Biochemist: Several binder side chains gather around one loop tyrosine on the target, a DUF1934 domain-containing protein from Halobacteroidaceae.

The target's sequence is: MTKEVSIKITGKQKNGTEETEINNHTKGKFYNKQGTYYLRYQEEAKGLKGVNTTLKIEDNQVTLIRQGKVRTIQEFMPQTKTKFDYKTPYGRLELEIEVEILNVNIGSRAGEINLKYQLYDKQGLIGTNWLNIVYKEE

The starting design, a 66-residue minibinder, is: NEKLKQLLREWYDALKSGDKEAVEETQYRVLKHMYLNPYQIHDDPELDKIMMEVLVEIDEYERRNQ

Backbone model:
């Protein structure tokens, strides 16, 4: 059963000495398929215009999937380094995620994901991201 | 958008020069910036123009090096 949800995404991104805050409020869909939960919404920012984002939520893993002119499949698994491709009309970049914190609290009416992870490229650490995602049935 | 425009201009210049190492380095800088800052990119006609010019130059560069 697909539910309409409000989604609040907040977080912080630190790369070197620069910090950027993330604060995004949108609406999307929440559904369960064979015990796996999905949170799906359309990106509204210019850098991601026309891109749909799906969070695939499992017991010990979250996968962020972007589809459109920007394409990624980013796996977040505790104590695991994972590689992914960032694909755009301007080219492809291979990156690596190292998850420090993954907390998932999923309910049929509301839920929360907390995520802290580091990003790497071939030359080393790019930055650290904190992300909090909350959804609520409307 | 000023940092992204700067990086795109550097990539454009590298593409025109044909210096393969410069092209690869400047492309990575652009892609990293776009990945890390997708919510910091705003509507800007100058940015749109630069992005179009870069896309055209990428196609020409790839054709010359295929």
């Amino acid at each position: 059963m697909t539910k309409e949800v409000s989604i609040k995404i907040t977080g912080k991104q630190k790369n070197g000495t620069e910090e950027t805050e993330i604060n995004n409020h949108t609406k999307g869909k929440f559904y369960n398929k064979q015990g796996t939960y999905y949170l799906r919404y359309q990106e509204e920012a210019k850098g991601l215009k026309g891109v749909n984002t799906t969070l695939k939520i499992e017991d010990n893993q979250v996968t962020l999937i972007r589809q459109g002119k920007v394409r990624t499949i980013q796996e977040f698994m505790p104590q695991t380094k994972t590689k992914f491709d960032y694909k755009t009309p301007y080219g492809r970049l291979e990156l690596e995620i190292e998850v420090e914190i993954l907390n998932v609290n999923i309910g049929s009416r509301a839920g929360e994901i907390n995520l802290k992870y580091q990003l790497y490229d071939k030359q080393g650490l790019i930055g650290t991201n904190w992300l909090n995602i909350v959804y609520k049935e409307e | 958008n000023e940092k992204l425009k700067q990086l795109l201009r550097e990539w454009y210049d590298a593409l025109k020069s044909g210096d393969k190492e410069a092209v690869e380095e400047t492309q990575y800088r652009v892609l990293k910036h776009m990945y890390l800052n997708p919510y910091q990119i705003h509507d800007d006609p100058e940015l749109d123009k630069i992005m179009m010019e870069v896309l055209v130059e990428i196609d020409e560069y790839e054709r010359r090096n295929q």

How do they meet?

Structural biologist: That tyrosine is Tyr90, and all three binder helices touch it. Helix 2 also lies across the target's strands. The structures and binding outcomes here are all predictions, with no experimental measurements behind them.

Biochemist: Take each mutant against the current lead, the best design so far. Could p.Trp11Arg + p.Gln27Trp cost the binder some of its grip?

Structural biologist: Yes, the predicted grip loosens. Trp11 in helix 1 rests against target Tyr90, and Gln27 in helix 2 hydrogen-bonds to that tyrosine's backbone. Both replacements only graze the loop. Binder Val54 and Ile58 pick up contact with Tyr90, apparently without making up the loss.

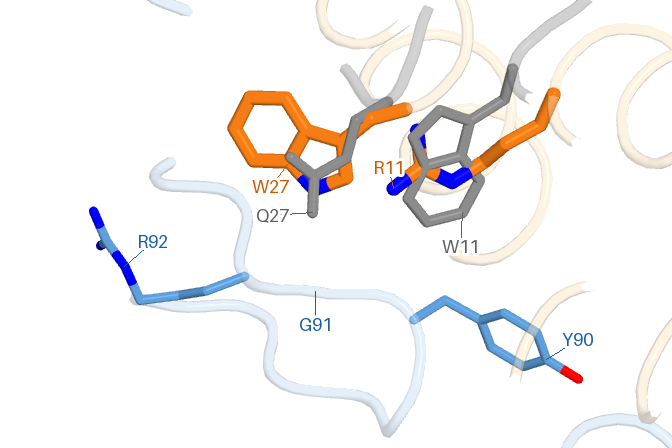
The p.Trp11Arg + p.Gln27Trp sites, with old side chains gray, new ones orange, and target Tyr90, Gly91 and Arg92 blue. These views use one predicted model apiece and draw its polar contacts as dashes; a bond that most other predictions lack is treated as absent in the text.

Biochemist: Is the p.Trp11Phe + p.Leu31Phe mutant a weaker or stronger partner?

Structural biologist: Much weaker, the prediction suggests. Leu31 in helix 2 normally nestles against the target from Tyr90 through Leu93. The mutant cannot be placed reliably on the target, so its contacts offer no explanation, and this pair alone cannot say which substitution is responsible.

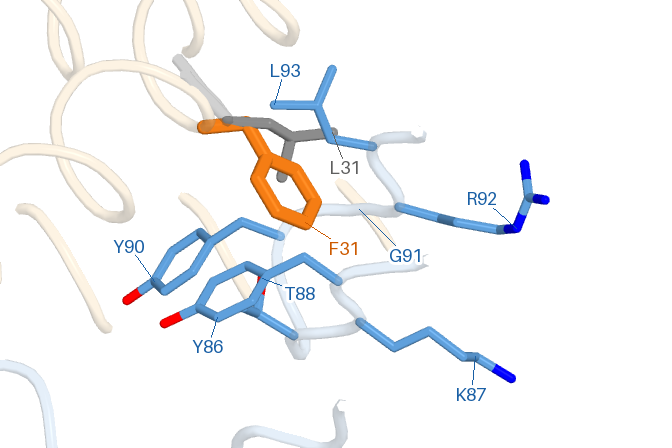
The p.Leu31Phe site beside target Tyr86, Thr88 and Tyr90 through Leu93.

Biochemist: Is the effect of p.Gln6Arg + p.His42Lys on affinity positive, negative or null?

Structural biologist: Positive, as computed, and this becomes the current lead. Binder position 6 has no stable contact before or after, and loop position 42 only brushes target Lys46 either way. A salt bridge appears between binder Lys3 and target Glu18, but neither substitution's own contacts explain the gain.

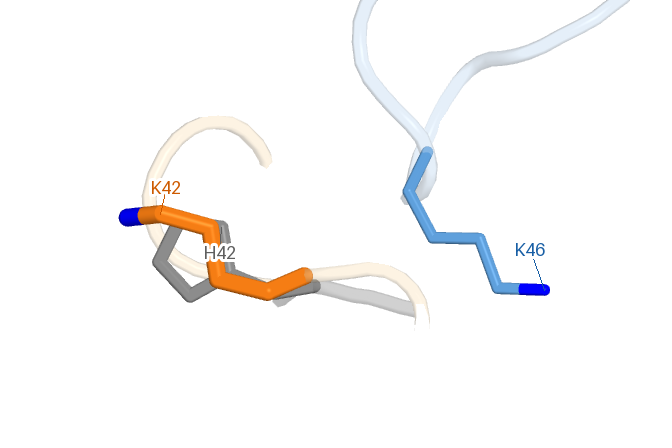
The p.His42Lys site beside target Lys46.

Biochemist: Is binding lower or higher after p.Tyr28Arg + p.Tyr39Glu?

Structural biologist: Lower, in the model. Binder Tyr28 lies against target Leu93 and hydrogen-bonds to Asp121; arginine instead makes a salt bridge to Asp121 and a hydrogen bond to Gln123. Binder Tyr39 hydrogen-bonds to target Glu43 and Arg66 and contacts Ala45 and Leu48, whereas glutamate keeps only Ala45. A shorter, negative side chain near Glu43 may fit poorly, though the substitutions are not separated.

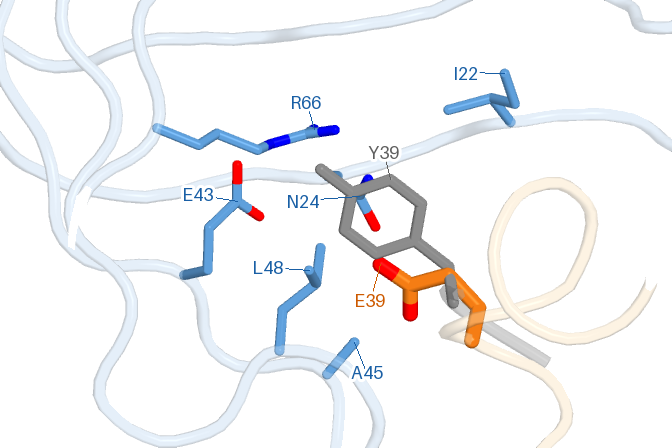
The p.Tyr39Glu site among target Glu43, Ala45, Leu48 and Arg66.

Biochemist: What is the expected affinity change for p.Gln27Ile + p.Pro38Gln?

Structural biologist: A predicted decrease. Isoleucine's side chain cannot make Gln27's hydrogen bond to the backbone of target Tyr90, while glutamine at 38 touches target Leu48 just as proline does. The Lys3 salt bridge also goes, along with binder Leu31's contact with Tyr90 and a backbone hydrogen bond between binder Tyr35 and target Tyr86.

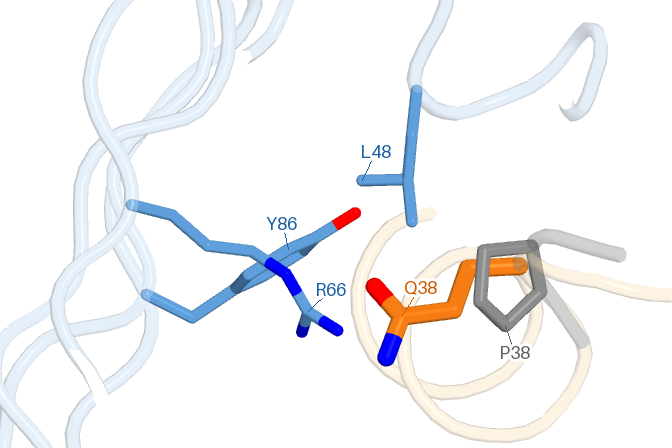
The p.Pro38Gln site with target Leu48, Arg66 and Tyr86.

Biochemist: What's the likely effect of p.Leu31Gln + p.Lys42Arg?

Structural biologist: A large loss in predicted binding. Arginine at 42, like lysine, hardly reaches target Lys46. Gln31 gains a hydrogen bond to the backbone of target Tyr90 but gives up leucine's packing against Tyr90 and Arg92. My inference is that a polar amide poorly replaces a hydrophobic side chain here.

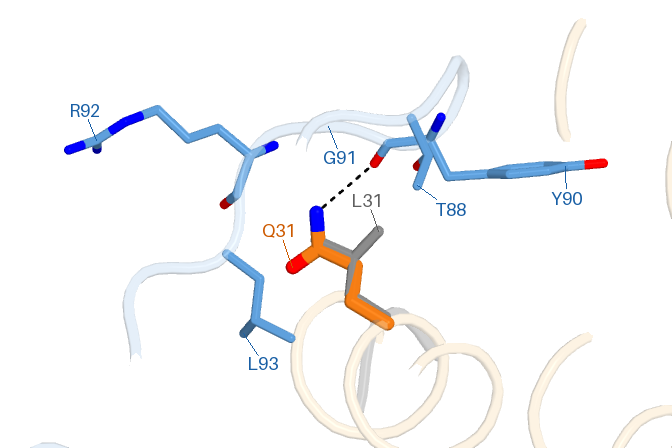
The p.Leu31Gln site facing target Thr88 and Tyr90 through Leu93.

Biochemist: Could p.Asp48Arg + p.Met51Gln loosen the binder's hold?

Structural biologist: No, the modelled hold stays about as before, and the current lead stands. In helix 3, Asp48's salt bridge to target Lys46 disappears, while Gln51 keeps methionine's packing against target Tyr90 and adds a hydrogen bond. The changes may cancel, or each may matter little.

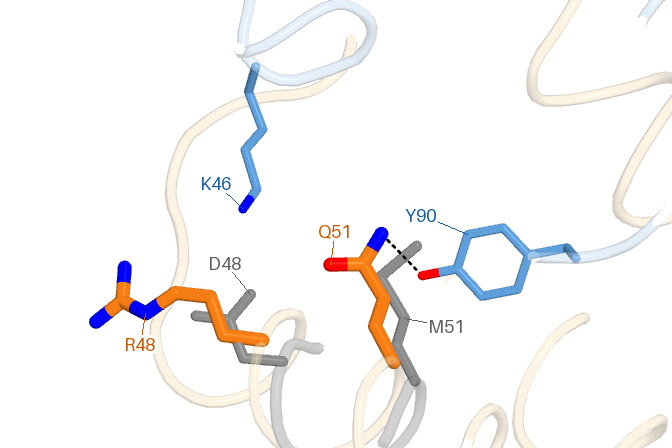
The p.Asp48Arg + p.Met51Gln sites with target Lys46 and Tyr90.

Biochemist: Does p.Pro38Ala + p.Met52Glu make a weaker or stronger partner?

Structural biologist: Stronger, by prediction, and both substitutions join the current lead. Alanine keeps proline's contact with target Leu48, and position 52 makes no lasting contact either way. Binder Lys3 loses its salt bridge and Gln40 its packing against target Thr20, so the contacts don't explain the gain. Removing a proline may steady helix 2, but that is conjecture.

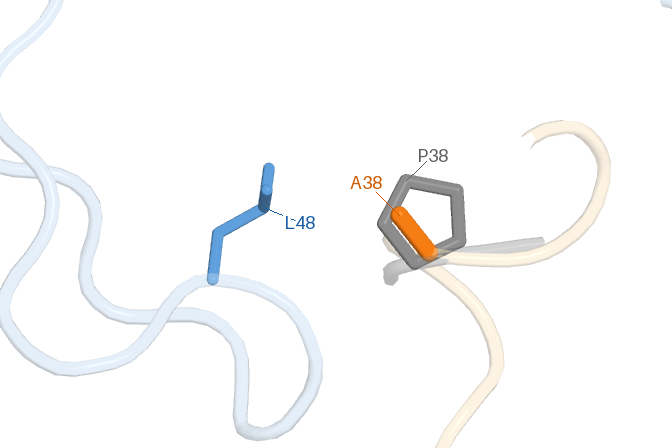
The p.Pro38Ala site beside target Leu48.

Biochemist: On this background, is the effect of p.Trp11Phe + p.Leu31Phe positive, negative or null?

Structural biologist: Strongly negative for computed affinity. Phe11 only skims target Tyr90, where tryptophan packs. Phe31 reaches target Tyr86 and Thr88 and retains Gly91 through Leu93, but loses leucine's contact with Tyr90. The ring may be too bulky to seat the loop as leucine does.

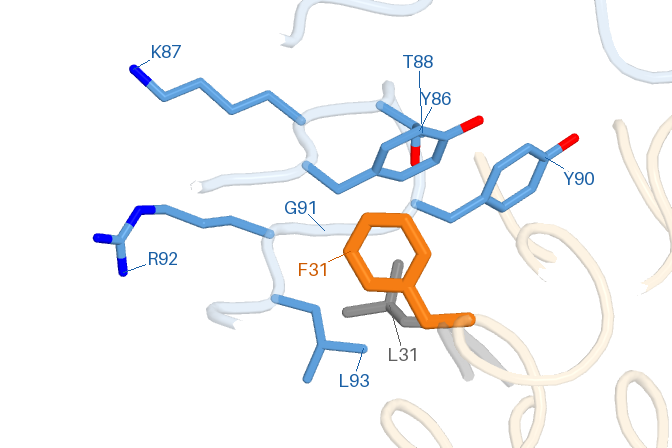
The p.Leu31Phe site with target Tyr86 through Thr88 and Tyr90 through Leu93.

Biochemist: Is binding lower or higher after p.Lys3Glu?

Structural biologist: Neither; it is predicted to be essentially the same, so Lys3 stays. In the current lead it scarcely meets target Glu18, and glutamate finds no steady partner. Tolerance of a charge reversal suggests that this position contributes little.

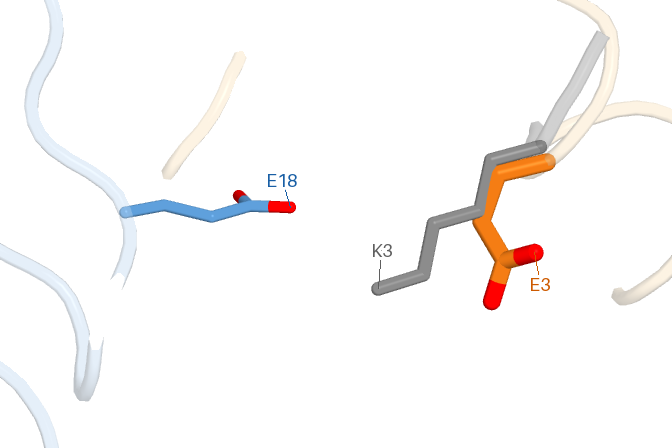
The p.Lys3Glu site near target Glu18.

Biochemist: What affinity change is expected from p.Tyr35Ala + p.Ala38Gly?

Structural biologist: A decrease is expected. Binder Tyr35 hydrogen-bonds to target Gln74 and sits among Phe84, Tyr86, Leu95 and Leu119 on the strands. Alanine retains only Tyr86, and Gly38 all but lets go of target Leu48. Uncovering that largely hydrophobic patch probably hurts, and glycine may also loosen the helix.

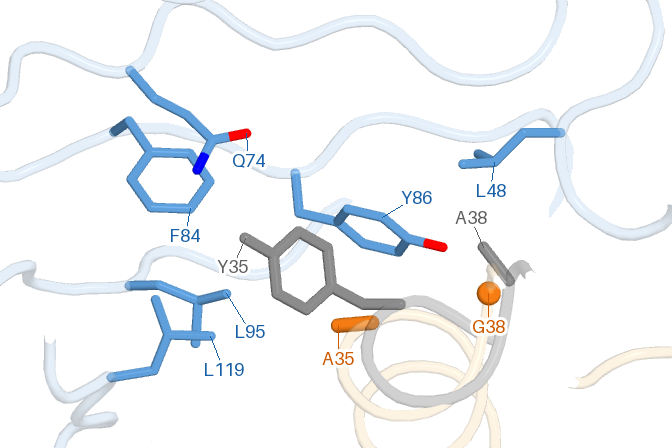
The p.Tyr35Ala + p.Ala38Gly sites with target Leu48, Gln74, Phe84, Tyr86, Leu95 and Leu119.

Biochemist: What is p.Ala38Gly + p.Leu55Ala likely to do?

Structural biologist: Reduce binding, according to the model. Glycine again gives up the packing against target Leu48. Leu55 in helix 3 leans on target Pro89 and Tyr90, which alanine no longer engages. Both substitutions remove nonpolar contact, so either could be responsible.

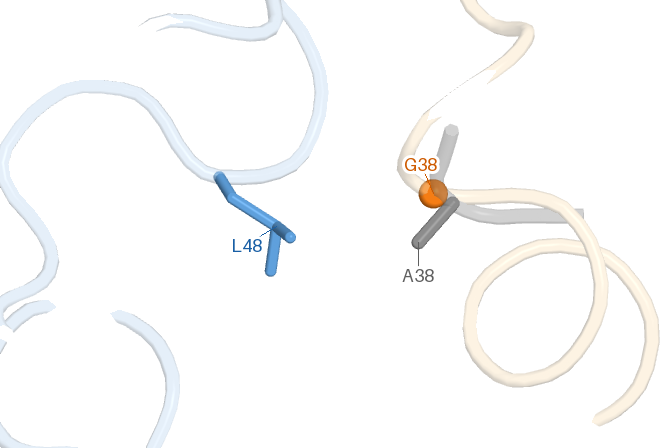
The p.Ala38Gly site beside target Leu48.

Biochemist: Could p.Gln27Ser + p.Leu31Phe cost some grip?

Structural biologist: Yes, the computed grip loosens greatly. Serine, probably too short, loses the hydrogen bond to target Tyr90's backbone. Phe31 touches Tyr90 and Gly91 but no longer Arg92 or Leu93, and binder Trp11 and Met34 lose their packing against Tyr90. The fit around the whole loop seems disturbed.

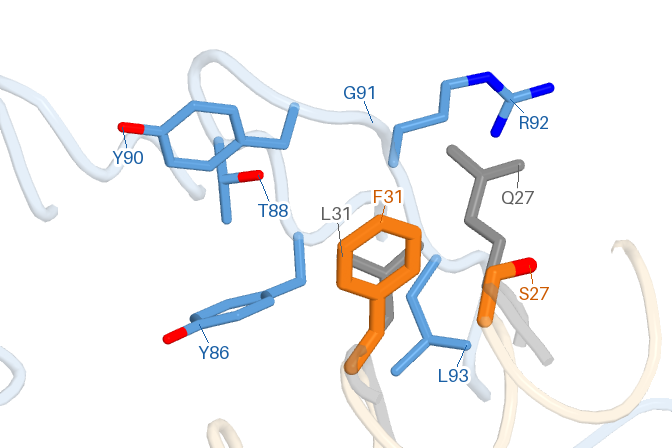
The p.Gln27Ser + p.Leu31Phe sites facing target Tyr86, Thr88 and Tyr90 through Leu93.

Biochemist: Is p.Trp11Leu + p.Leu55Gln a weaker or stronger partner?

Structural biologist: Apparently neither, as modelled, so it is not carried forward. Leu11 loses tryptophan's contact with target Tyr90, and Gln55 keeps only Pro89. However, binder Val54 now meets Tyr90, Met51 forms a backbone hydrogen bond with it, and Leu31 reaches target Thr88, which may compensate.

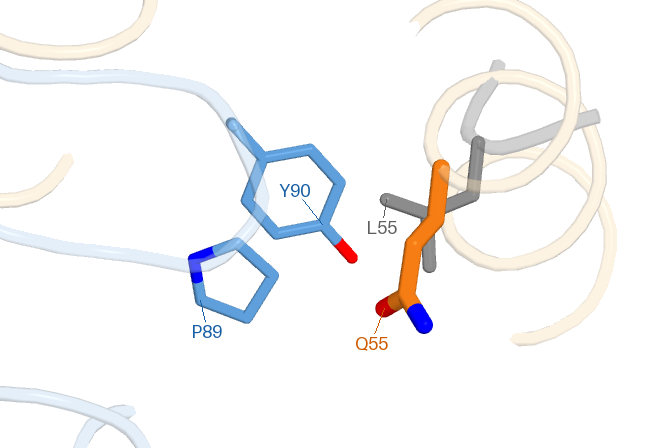
The p.Leu55Gln site beside target Pro89 and Tyr90.

Biochemist: Is the effect of p.Asp59Glu positive, negative or null?

Structural biologist: Essentially null in the prediction, and Asp59 stays. Neither side chain at this helix 3 position holds a contact with the target, and the charge is unchanged.

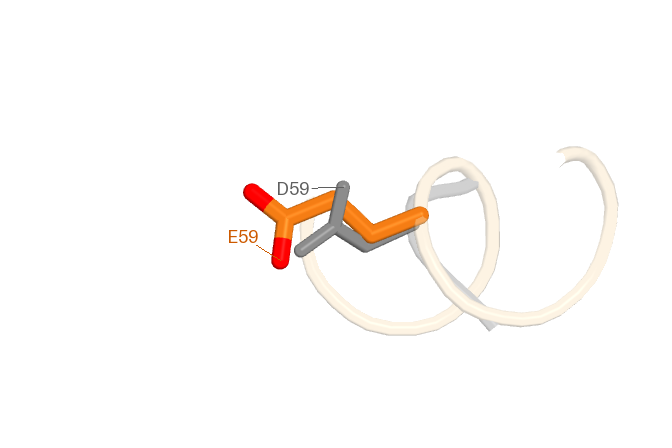
The p.Asp59Glu site, with no target residue near enough to draw.

Biochemist: Does p.Leu55Phe leave binding lower or higher?

Structural biologist: Predicted binding is lower. Phenylalanine contacts target Pro89 and Tyr90 just as leucine does, so the partners alone don't explain it. A larger, rigid ring may fit less comfortably against that loop.

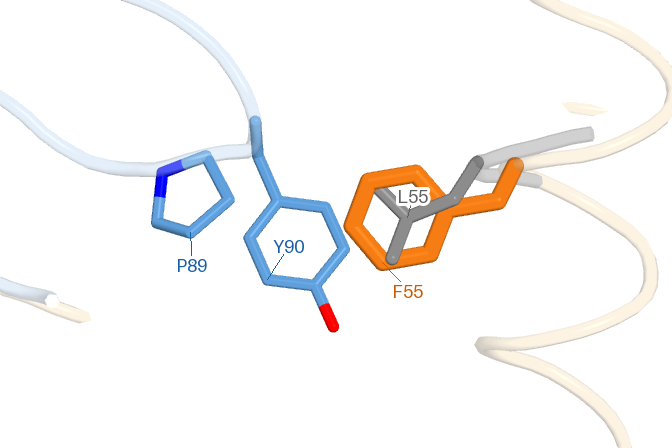
The p.Leu55Phe site beside target Pro89 and Tyr90.

Biochemist: What is the expected change with p.Leu31Val + p.Ile41Tyr?

Structural biologist: A decrease in computed affinity. The shorter valine keeps target Tyr90, Gly91 and Leu93 but loses Arg92. In the binder's loop, Ile41 rests on target Lys46 and Gly47, which tyrosine merely brushes. New contacts elsewhere, including a hydrogen bond between the backbones of binder Ala38 and target Gly47, seem insufficient to compensate.

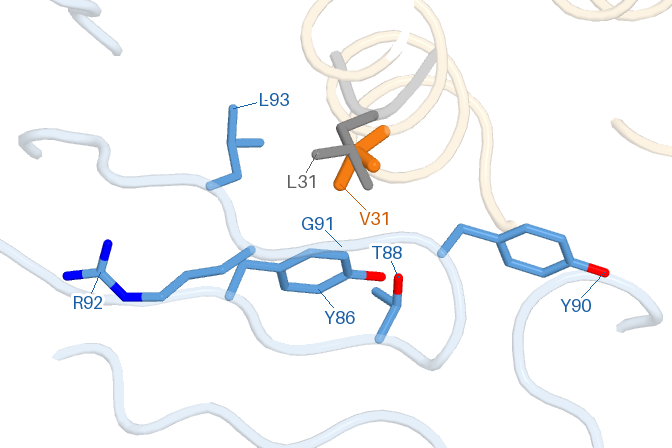
The p.Leu31Val site facing target Tyr86, Thr88 and Tyr90 through Leu93.

Biochemist: What's the likely effect of p.Trp11Phe alone?

Structural biologist: A gain in predicted binding, making this the current lead. Phe11 has only glancing contact with target Tyr90, but binder Val54 packs against that tyrosine, Met51 gains a backbone hydrogen bond with it, and Leu31 adds target Thr88. A smaller residue may let helix 3 settle closer. Those contacts also appear with p.Trp11Leu + p.Leu55Gln, however, so they don't guarantee a gain. The result also points to Phe31 as the liability in p.Trp11Phe + p.Leu31Phe.

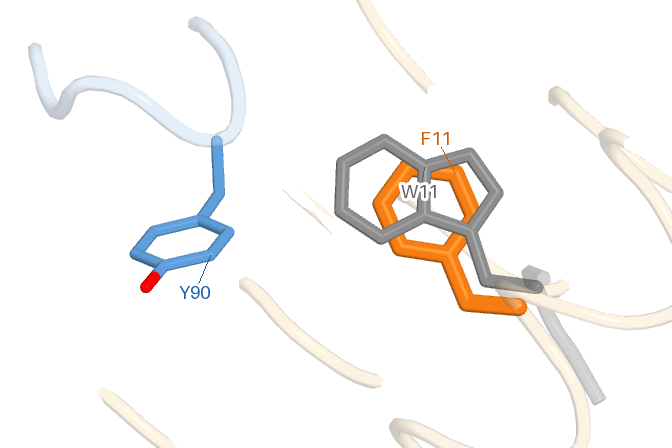
The p.Trp11Phe site beside target Tyr90.

Biochemist: Which design comes out best overall?

Structural biologist: The one carrying p.Gln6Arg + p.Trp11Phe + p.Pro38Ala + p.His42Lys + p.Met52Glu. It is predicted to bind far better than the start, with a confidently modelled interface.

Its sequence is: NEKLKRLLREFYDALKSGDKEAVEETQYRVLKHMYLNAYQIKDDPELDKIMEEVLVEIDEYERRNQ

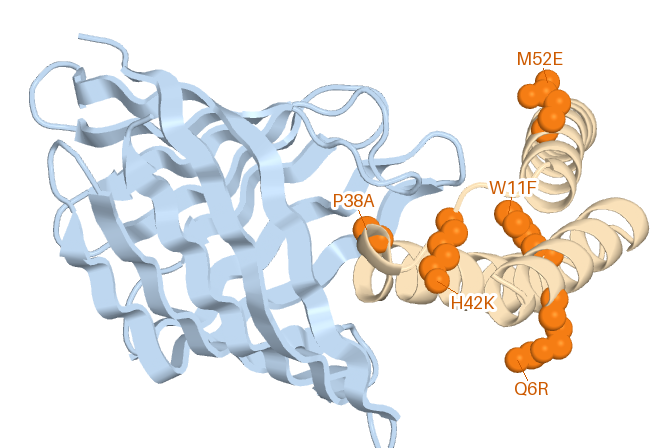
The whole final complex, with the target pale blue, the binder pale orange, and side chains that differ from the start as orange spheres.

Biochemist: So what does this target want from a binder?

Structural biologist: The predictions favor a close, uncrowded fit around its Tyr90 loop. The clearest preference is leucine at binder position 31, since every mutant with phenylalanine, glutamine or valine there fares worse, though each carries a second substitution. Position 27 appears to need glutamine's reach and hydrogen bond to the loop backbone. Binder Met34, Met51, Val54, Leu55 and Ile58 supply a nonpolar surround, with phenylalanine favored over tryptophan at 11 but disfavored at 55.

Along the strands, the favored designs keep tyrosines that both pack and hydrogen-bond: binder Tyr35 on the hydrophobic patch by target Gln74, Tyr39 at target Glu43 and Arg66, and Tyr28 at target Leu93 and Asp121. Binder Ala38 and Ile41 cover the target's loop from Lys46 to Leu48. The evidence for these positions comes from paired substitutions, but it argues against replacing the tyrosines with small or charged residues, or putting glycine at 38. Changes at the peripheral binder positions 3 and 59 make little predicted difference.